# Fitting a minibinder to an HTH arsR-type domain-containing protein

The surface this binder covers is built almost entirely from helices, with leucine and aromatic side chains lying among charged and polar ones. It belongs to the target, an HTH arsR-type domain-containing protein. The binder is a three-helix minibinder of 65 residues.

Target sequence: MLNQMVQYIARLDTAFAALSDPTRRGVLEQLGHADASITDLADRFHMTLTGMKKHVGLLEQAGLVTTEKVGRVRTCRLGRRRLEEEAAWIERHRQLRAARFDALDAIVEELKQKEAADEQTSG

Starting binder: MSAFRQILREMAKLPGGLPVLIRHFRKWARYYRSGGLSEEERAEAKEILEALAEVIAEAKAEMNQ

Predicted structure:
Amino acid sequence: MLNQMVQYIARLDTAFAALSDPTRRGVLEQLGHADASITDLADRFHMTLTGMKKHVGLLEQAGLVTTEKVGRVRTCRLGRRRLEEEAAWIERHRQLRAARFDALDAIVEELKQKEAADEQTSG
Amino acid sequence: MSAFRQILREMAKLPGGLPVLIRHFRKWARYYRSGGLSEEERAEAKEILEALAEVIAEAKAEMNQ
């Protein structure tokens, strides 16, 4: 309920943090064109296999990439949007429990909207 | 179209996503204005800010349709 909303927002923050690294953005760009093995990615980005495994792991933990073993090769591809699935779950359950969520959701959205407006005005 | 911008656009469409992107834009903007950044740090922040600004502007324009 409230804990799930906090976790959802934290996962959005985690996804953005994974995107803030130029190597990880490059990996995502490459995977947008074609799936690739971790070895292929390491070669393309001129880094060790261990270094690339760490980047792929962070992307996988953020839900932006999935890996699967195809034979003896671990293939990377763009991940499913886990955040979208959780957002849909929250929206469905919000409607079923609207009275309990109305005040909380309104406060959360108001704070986000006021913060955006105040920052834009002061910037 | 870059995968980075595409992912940001998808995030902007999720419930609560646009406010999250705006919050990150403000954090990176403060960092960018703080001074003392190396050329690499400034270029990185600029790339992120440009992508966020573009996506936020697109999302706000969609709301006016």

All structures and binding outcomes here come from building and assessing computer models, and none is measured.

At the start, the binder's first helix lies against target residues including Leu12, Leu19 and Leu28, and the following loop reaches target Tyr8. The second helix meets target Asp13 and Phe16, and the third extends to target Ser20, Pro22 and Arg25. Each step mutates the parent sequence, meaning the best design so far, and is compared with it.

## The second helix

Q: In step 1, does P19Q make the binder bind the target better?

A: No, predicted binding stays about the same. Binder Pro19 has no steady partner on the target, and glutamine only grazes target Arg100. Contacts elsewhere come and go: binder Glu10 gains a salt bridge to target Arg80, for example, while binder Met11 leaves target Leu12. The mutation is not kept.

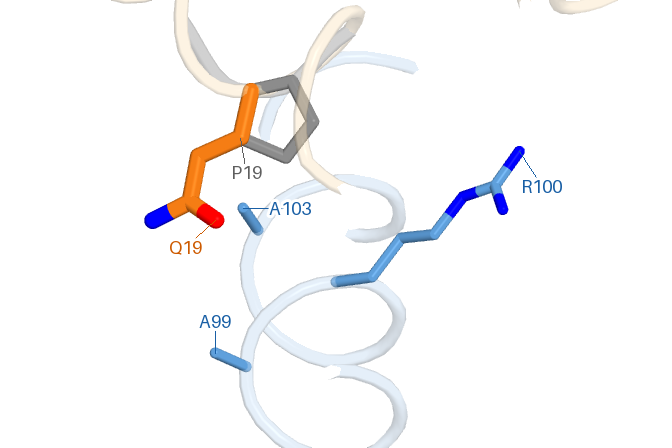
P19Q near target Ala99, Arg100 and Ala103, with the old side chain gray, the new one orange and target residues blue. In every panel, a dashed line is a polar contact in that particular model; only those that persist from model to model count as bonds in the text.

Q: In step 2, is H24V a gain, a loss or a wash?

A: A predicted loss. Binder His24 hydrogen-bonds to target Asp13 and rests against target Phe16, whereas the valine variant has no reliable placement. Valine offers neither a ring nor a side-chain hydrogen bond, so it probably cannot serve this pair of acidic and aromatic neighbours.

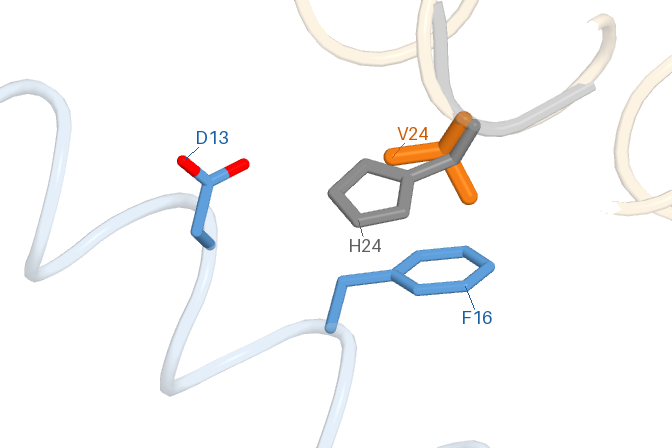
H24V beside target Asp13 and Phe16.

## The first helix and the salt bridges

Q: Can you tell me whether A3I, in step 3, affects binding?

A: It seems to: predicted binding improves greatly, and this variant becomes the parent sequence. Like alanine, binder Ile3 sits against target Leu28 and Glu29, with a backbone hydrogen bond to the latter. Since the partners are unchanged, the larger hydrophobic side chain probably fills the same site more completely.

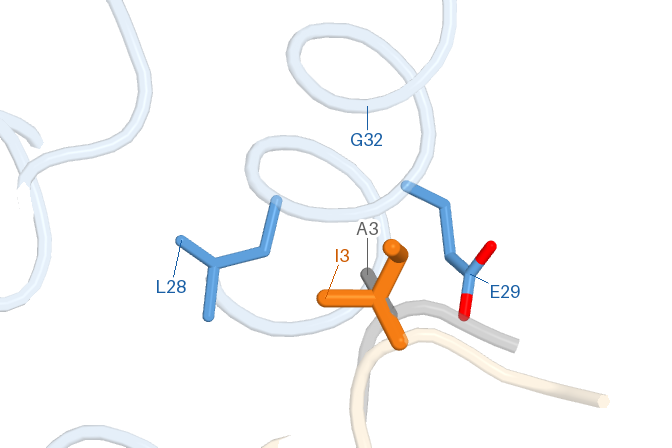
A3I beside target Leu28, Glu29 and Gly32.

Q: Would F4N with R23Y, in step 4, bind any differently from the parent sequence?

A: Yes, far more weakly by prediction, with no dependable bound arrangement. In the parent, binder Phe4 lies against target Leu19 and Arg25, and binder Arg23 forms a salt bridge with target Asp13. Asparagine gives up hydrophobic surface and tyrosine gives up the positive charge, so either could be responsible.

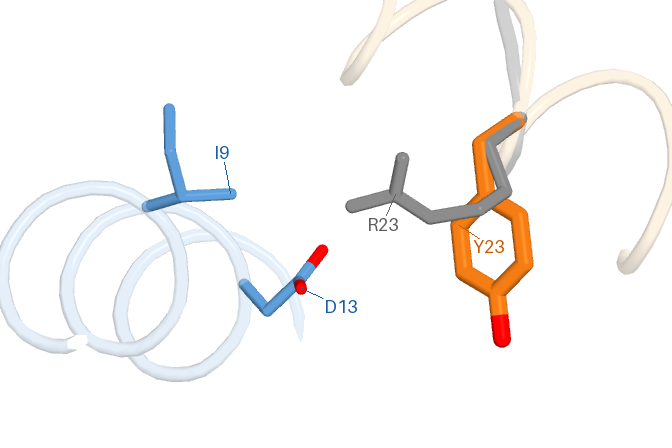
R23Y beside target Ile9 and Asp13.

Q: Could you tell me whether E47D with I48F, in step 5, benefits or damages the interface?

A: Predicted binding suffers. On the third helix, shortening binder Glu47 to aspartate reduces its salt bridge with target Arg25 to a glancing contact. Phenylalanine at binder position 48 keeps target Ser20 and adds Leu19, but the binder shifts and its Trp28 leaves target Phe16. The added contacts apparently do not repay the lost ones.

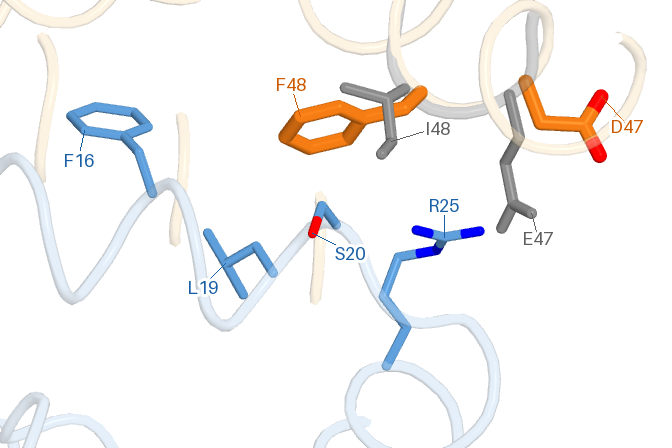
E47D and I48F with target Phe16, Leu19, Ser20 and Arg25.

## The first helix and the adjoining loop

Q: In step 6, does M11V make the binder bind better?

A: No, it is predicted to bind far worse. Binder Met11 leans on target Leu12, and with valine the binder finds no convincing fit. A short, branched side chain may fail to reach across a gap that flexible methionine spans.

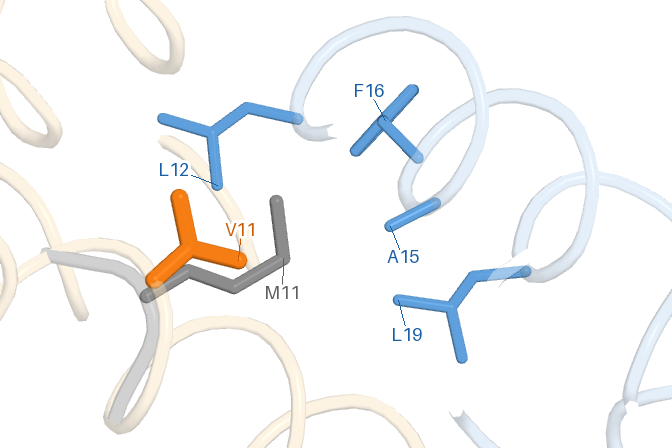
M11V among target Leu12, Ala15, Phe16 and Leu19.

Q: A quick check on step 7, P15E with L21Y: gain, loss or wash?

A: A large predicted loss, leaving the binder's position uncertain. Pro15, in the binder's loop, makes a backbone hydrogen bond to target Tyr8, while binder Leu21 only brushes target Phe16. Glutamate may loosen a loop that proline holds in shape, or tyrosine may crowd the second helix.

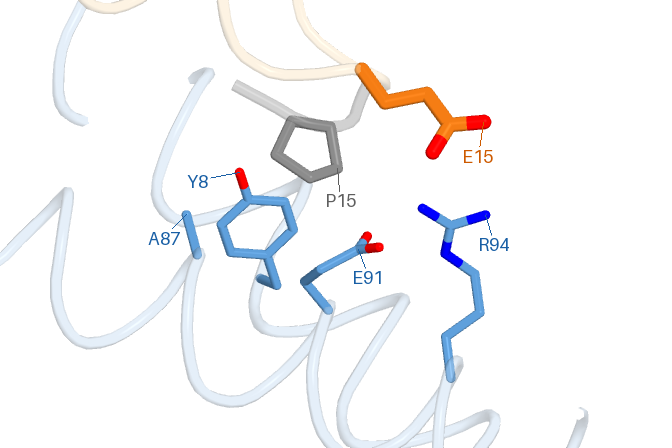
P15E near target Tyr8, Ala87, Glu91 and Arg94.

Q: Can you tell me whether I3V with L14P, in step 8, affects binding?

A: It seems to: modelled binding weakens. Binder Val3 keeps isoleucine's partners with a smaller side chain. In the loop, binder Leu14 rests on target Ala87, whereas proline only skims Ala87 and Glu91. The binder shifts and its Pro15 loses the hydrogen bond to target Tyr8, though neither mutation can be blamed alone.

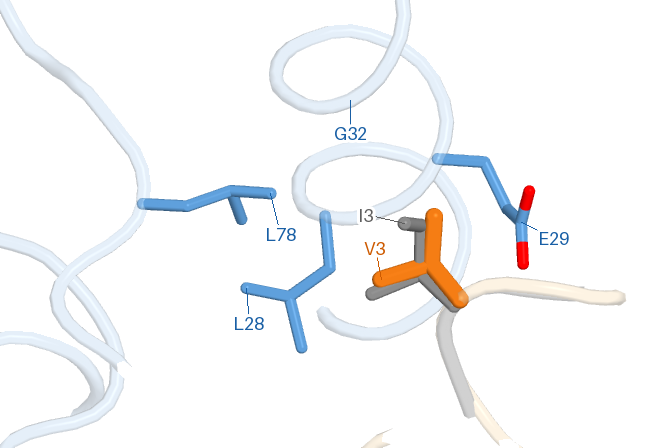
I3V beside target Leu28, Glu29, Gly32 and Leu78.

Q: Would Q6W with P15I, in step 9, leave the binder binding any differently?

A: Yes, it is expected to bind much more weakly, and no clear docking emerges. Binder Gln6 hardly meets target Arg80, so there is little contact to lose, although tryptophan adds considerable bulk. Isoleucine removes proline's backbone constraint, which may disturb the loop's bond to target Tyr8.

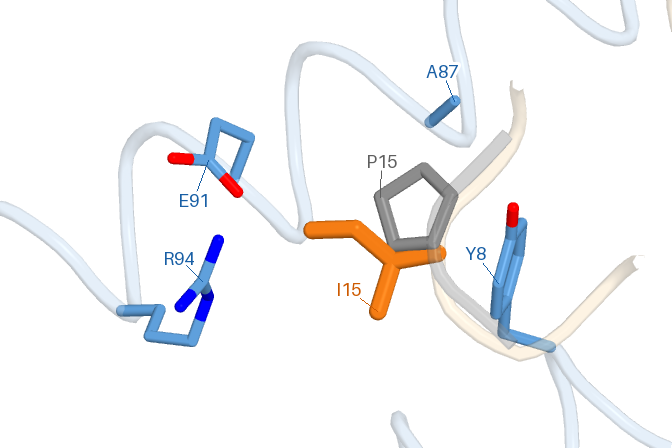
P15I near target Tyr8, Ala87, Glu91 and Arg94.

Q: Could you say whether I7P with L14F, in step 10, helps or harms the interface?

A: Computed binding suffers badly, with no trustworthy placement. In the parent, binder Ile7 nestles against target Leu19 and Leu64, and binder Leu14 against target Ala87. Proline lacks the backbone hydrogen that a helix needs and may distort the first helix, while phenylalanine may be too bulky for the loop's site.

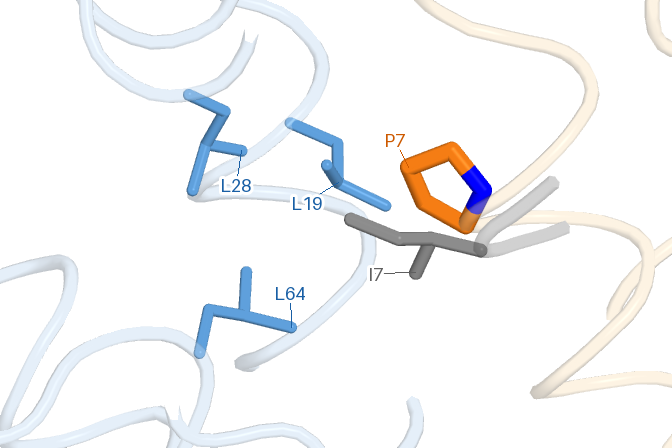
I7P among target Leu19, Leu28 and Leu64.

Q: In step 11, does I7V with P15A improve binding?

A: No, predicted binding is far worse, and the bound structure is uncertain. Valine trims the side chain that meets target Leu19 and Leu64, and alanine frees the backbone that bonds to target Tyr8. Both replacements are nonpolar, which suggests that shape matters at one or both positions.

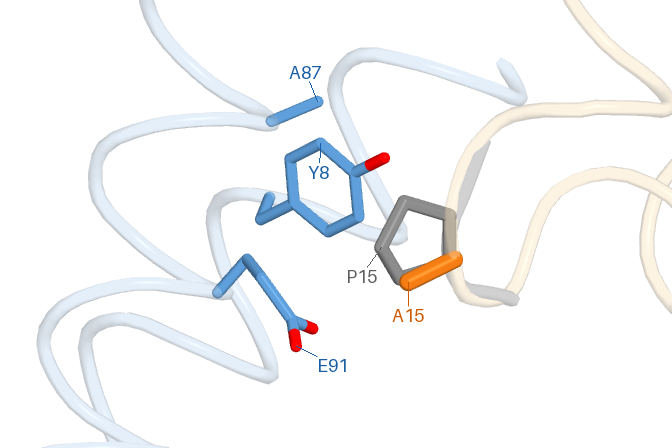
P15A near target Tyr8, Ala87 and Glu91.

## The second and third helices

Q: In step 12, is A53E a gain, a loss or a wash?

A: A large predicted loss. Neither alanine nor glutamate at this third-helix position contacts the target steadily, and binder Leu21 even gains packing against target Phe16. The contacts do not explain this result.

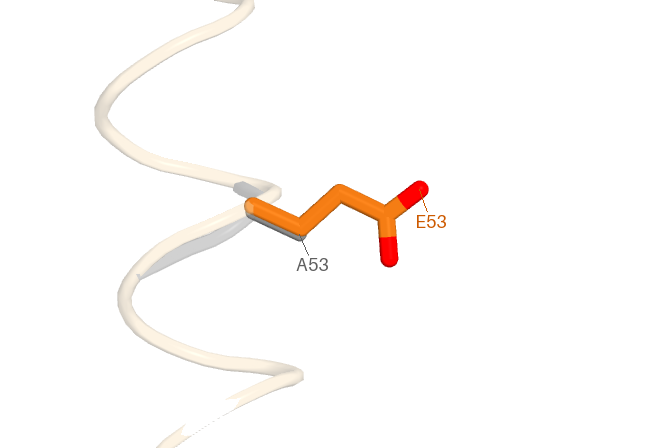
A53E, with no target residue close enough to be drawn.

Q: Can you tell me whether I3V with H24D, in step 13, affects binding?

A: It seems to: predicted binding weakens sharply, and the binder cannot be placed reliably. Valine offers less bulk to target Leu28 and Glu29. Aspartate removes the ring that meets target Phe16 and puts a negative charge near target Asp13, plausibly turning a hydrogen bond into repulsion.

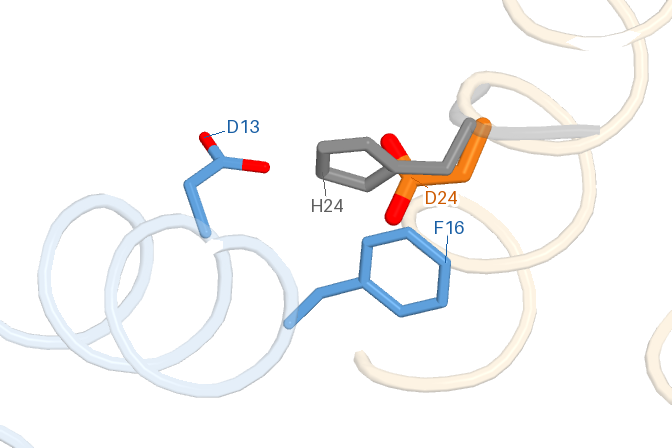
H24D beside target Asp13 and Phe16.

## The loop and the margins of the first helix

Q: Would L14H, in step 14, bind any differently from the parent sequence?

A: Yes, far more weakly in the prediction. Binder Leu14 rests on target Ala87, while histidine hydrogen-bonds to target Tyr8 and Glu86 and lies against both, as well as Leu12 and Ile90. The binder shifts, bringing its Pro15 onto target Trp89. Burying a polar ring or moving the binder may cost more than these new contacts return.

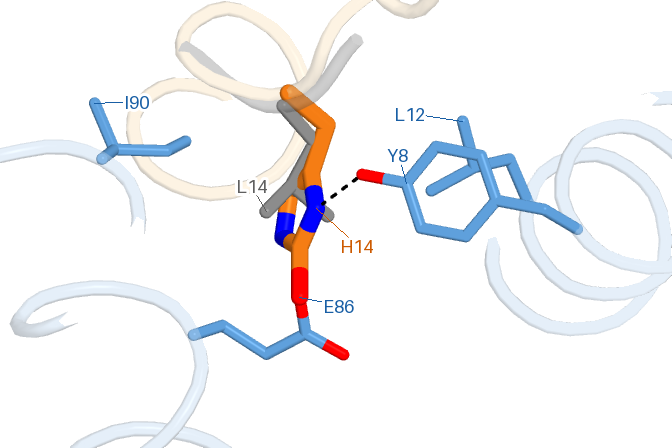
L14H among target Tyr8, Leu12, Glu86 and Ile90.

Q: Could you tell me whether Q6S, in step 15, benefits or damages the interface?

A: Neither, as binding is predicted to hold about level. Binder Gln6 only grazes target Arg80, and serine has no steady partner, so that contact probably contributes little. The parent sequence stays as it is.

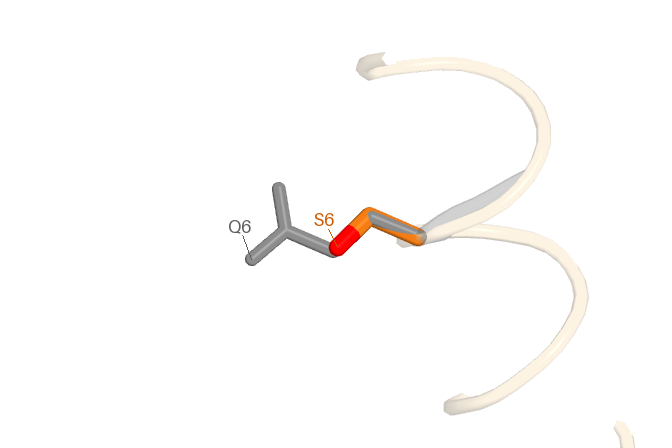
Q6S, with no target residue near enough to be shown.

Q: In step 16, does S2H with L14F make the binder bind better?

A: No, modelled binding is far worse, with no convincing fit. Binder Ser2, just before the first helix, scarcely reaches target Glu29, while binder Leu14 sits on target Ala87. L14F also appears in step 10, which casts suspicion on the larger ring, but it is never tested alone.

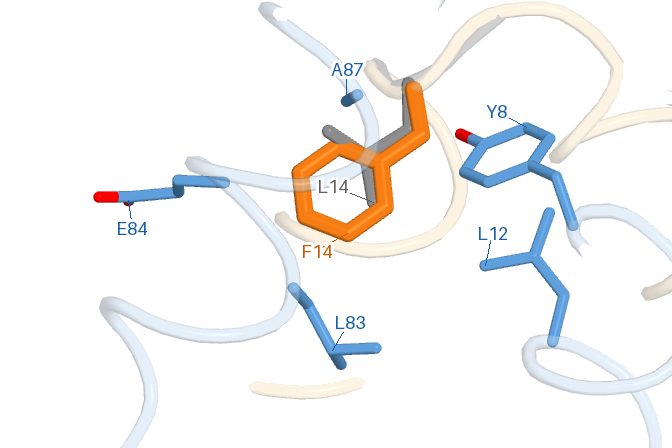
L14F near target Tyr8, Leu12, Leu83, Glu84 and Ala87.

## The polar contacts of the second and third helices

Q: A quick check on step 17, H24M with E47I: gain, loss or wash?

A: A large predicted loss, and the binder's position becomes unclear. Methionine cannot reproduce binder His24's hydrogen bond to target Asp13, and isoleucine cannot form binder Glu47's salt bridge with target Arg25. Both target charges are probably left with poorer partners.

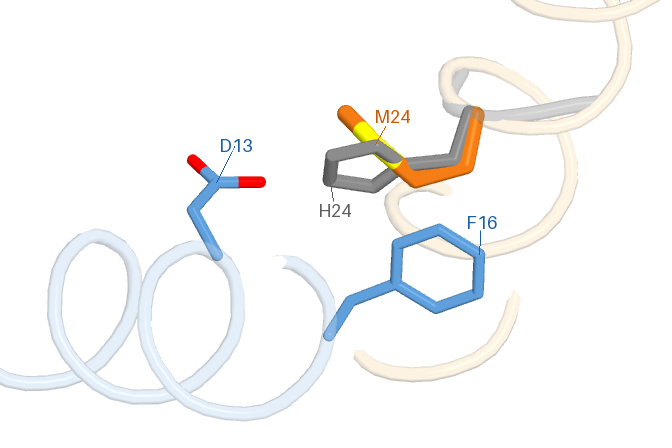
H24M beside target Asp13 and Phe16.

Q: Can you tell me whether Y31R with E44N, in step 18, affects binding?

A: It seems to: predicted binding improves, and both mutations join A3I in the parent sequence. Binder position 31 has no steady target contact before or after. Binder Glu44 lies against target Pro22, and asparagine keeps that contact while adding hydrogen bonds to target Arg25 and the backbone of target Ser20. Binder Leu21 and Ile48 also settle onto target Phe16, and binder Trp28 onto target Ser20. An amide that both donates and accepts hydrogen bonds plausibly suits this spot, but Y31R may share the credit.

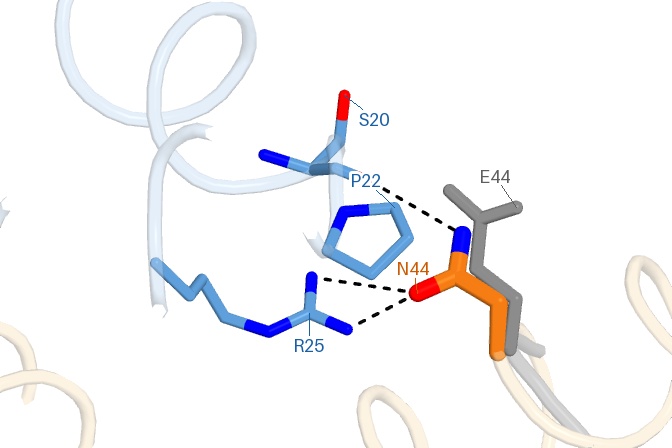
E44N beside target Ser20, Pro22 and Arg25.

Q: Would N44L, in step 19, bind any differently from the new parent sequence?

A: Yes, it is predicted to bind far more weakly, with no dependable placement. Leucine is close to asparagine in size, but its side chain cannot hydrogen-bond to target Ser20 or Arg25. Since glutamate is also tolerated here, the position appears to need polarity.

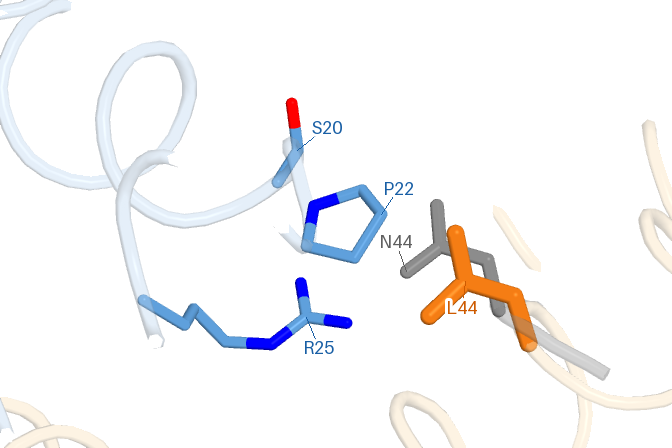
N44L beside target Ser20, Pro22 and Arg25.

## The whole interface

The best design overall comes from step 18 and carries A3I, Y31R and E44N. It is predicted to bind far better than the start, and its interface is modelled with confidence.

Final binder: MSIFRQILREMAKLPGGLPVLIRHFRKWARRYRSGGLSEEERANAKEILEALAEVIAEAKAEMNQ

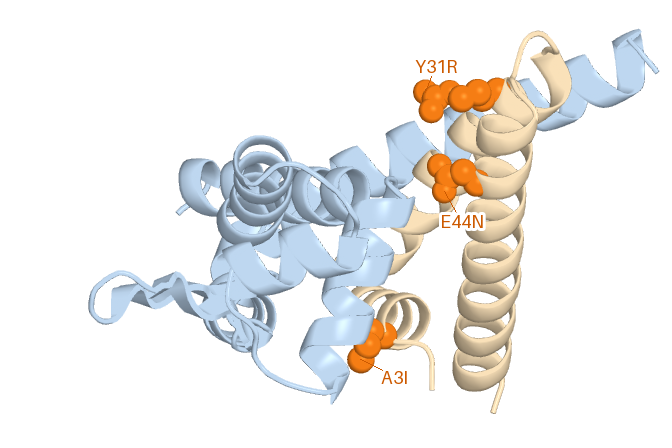
The final complex, with the target pale blue, the binder pale orange and the side chains from A3I, Y31R and E44N as orange spheres.

The predictions favor a well-filled hydrophobic face on the binder's first helix: Ile3 against target Leu28, Phe4 and Ile7 against target Leu19, and Met11 against target Leu12. Single mutations support isoleucine over alanine at position 3 and methionine over valine at position 11. Target Phe16 is surrounded by binder Leu8, Leu21, His24, Trp28, Ile48 and Leu52. In the binder's loop, the models prefer Leu14 and Pro15, though the evidence for proline comes only from paired mutations.

Around this core, the predictions favor matched polar partners: binder His24 and Arg23 for target Asp13, a small amide at binder position 44 for target Ser20 and Arg25, and the reach of binder Glu47 for that same arginine. The two salt bridges are likewise tested only in paired mutations. Binder positions 6 and 19 tolerate serine and glutamine, respectively. The predictions argue against trimming the first helix's hydrophobic side chains, reshaping the loop, placing glutamate at position 53, or putting purely hydrophobic side chains at positions 24 and 44.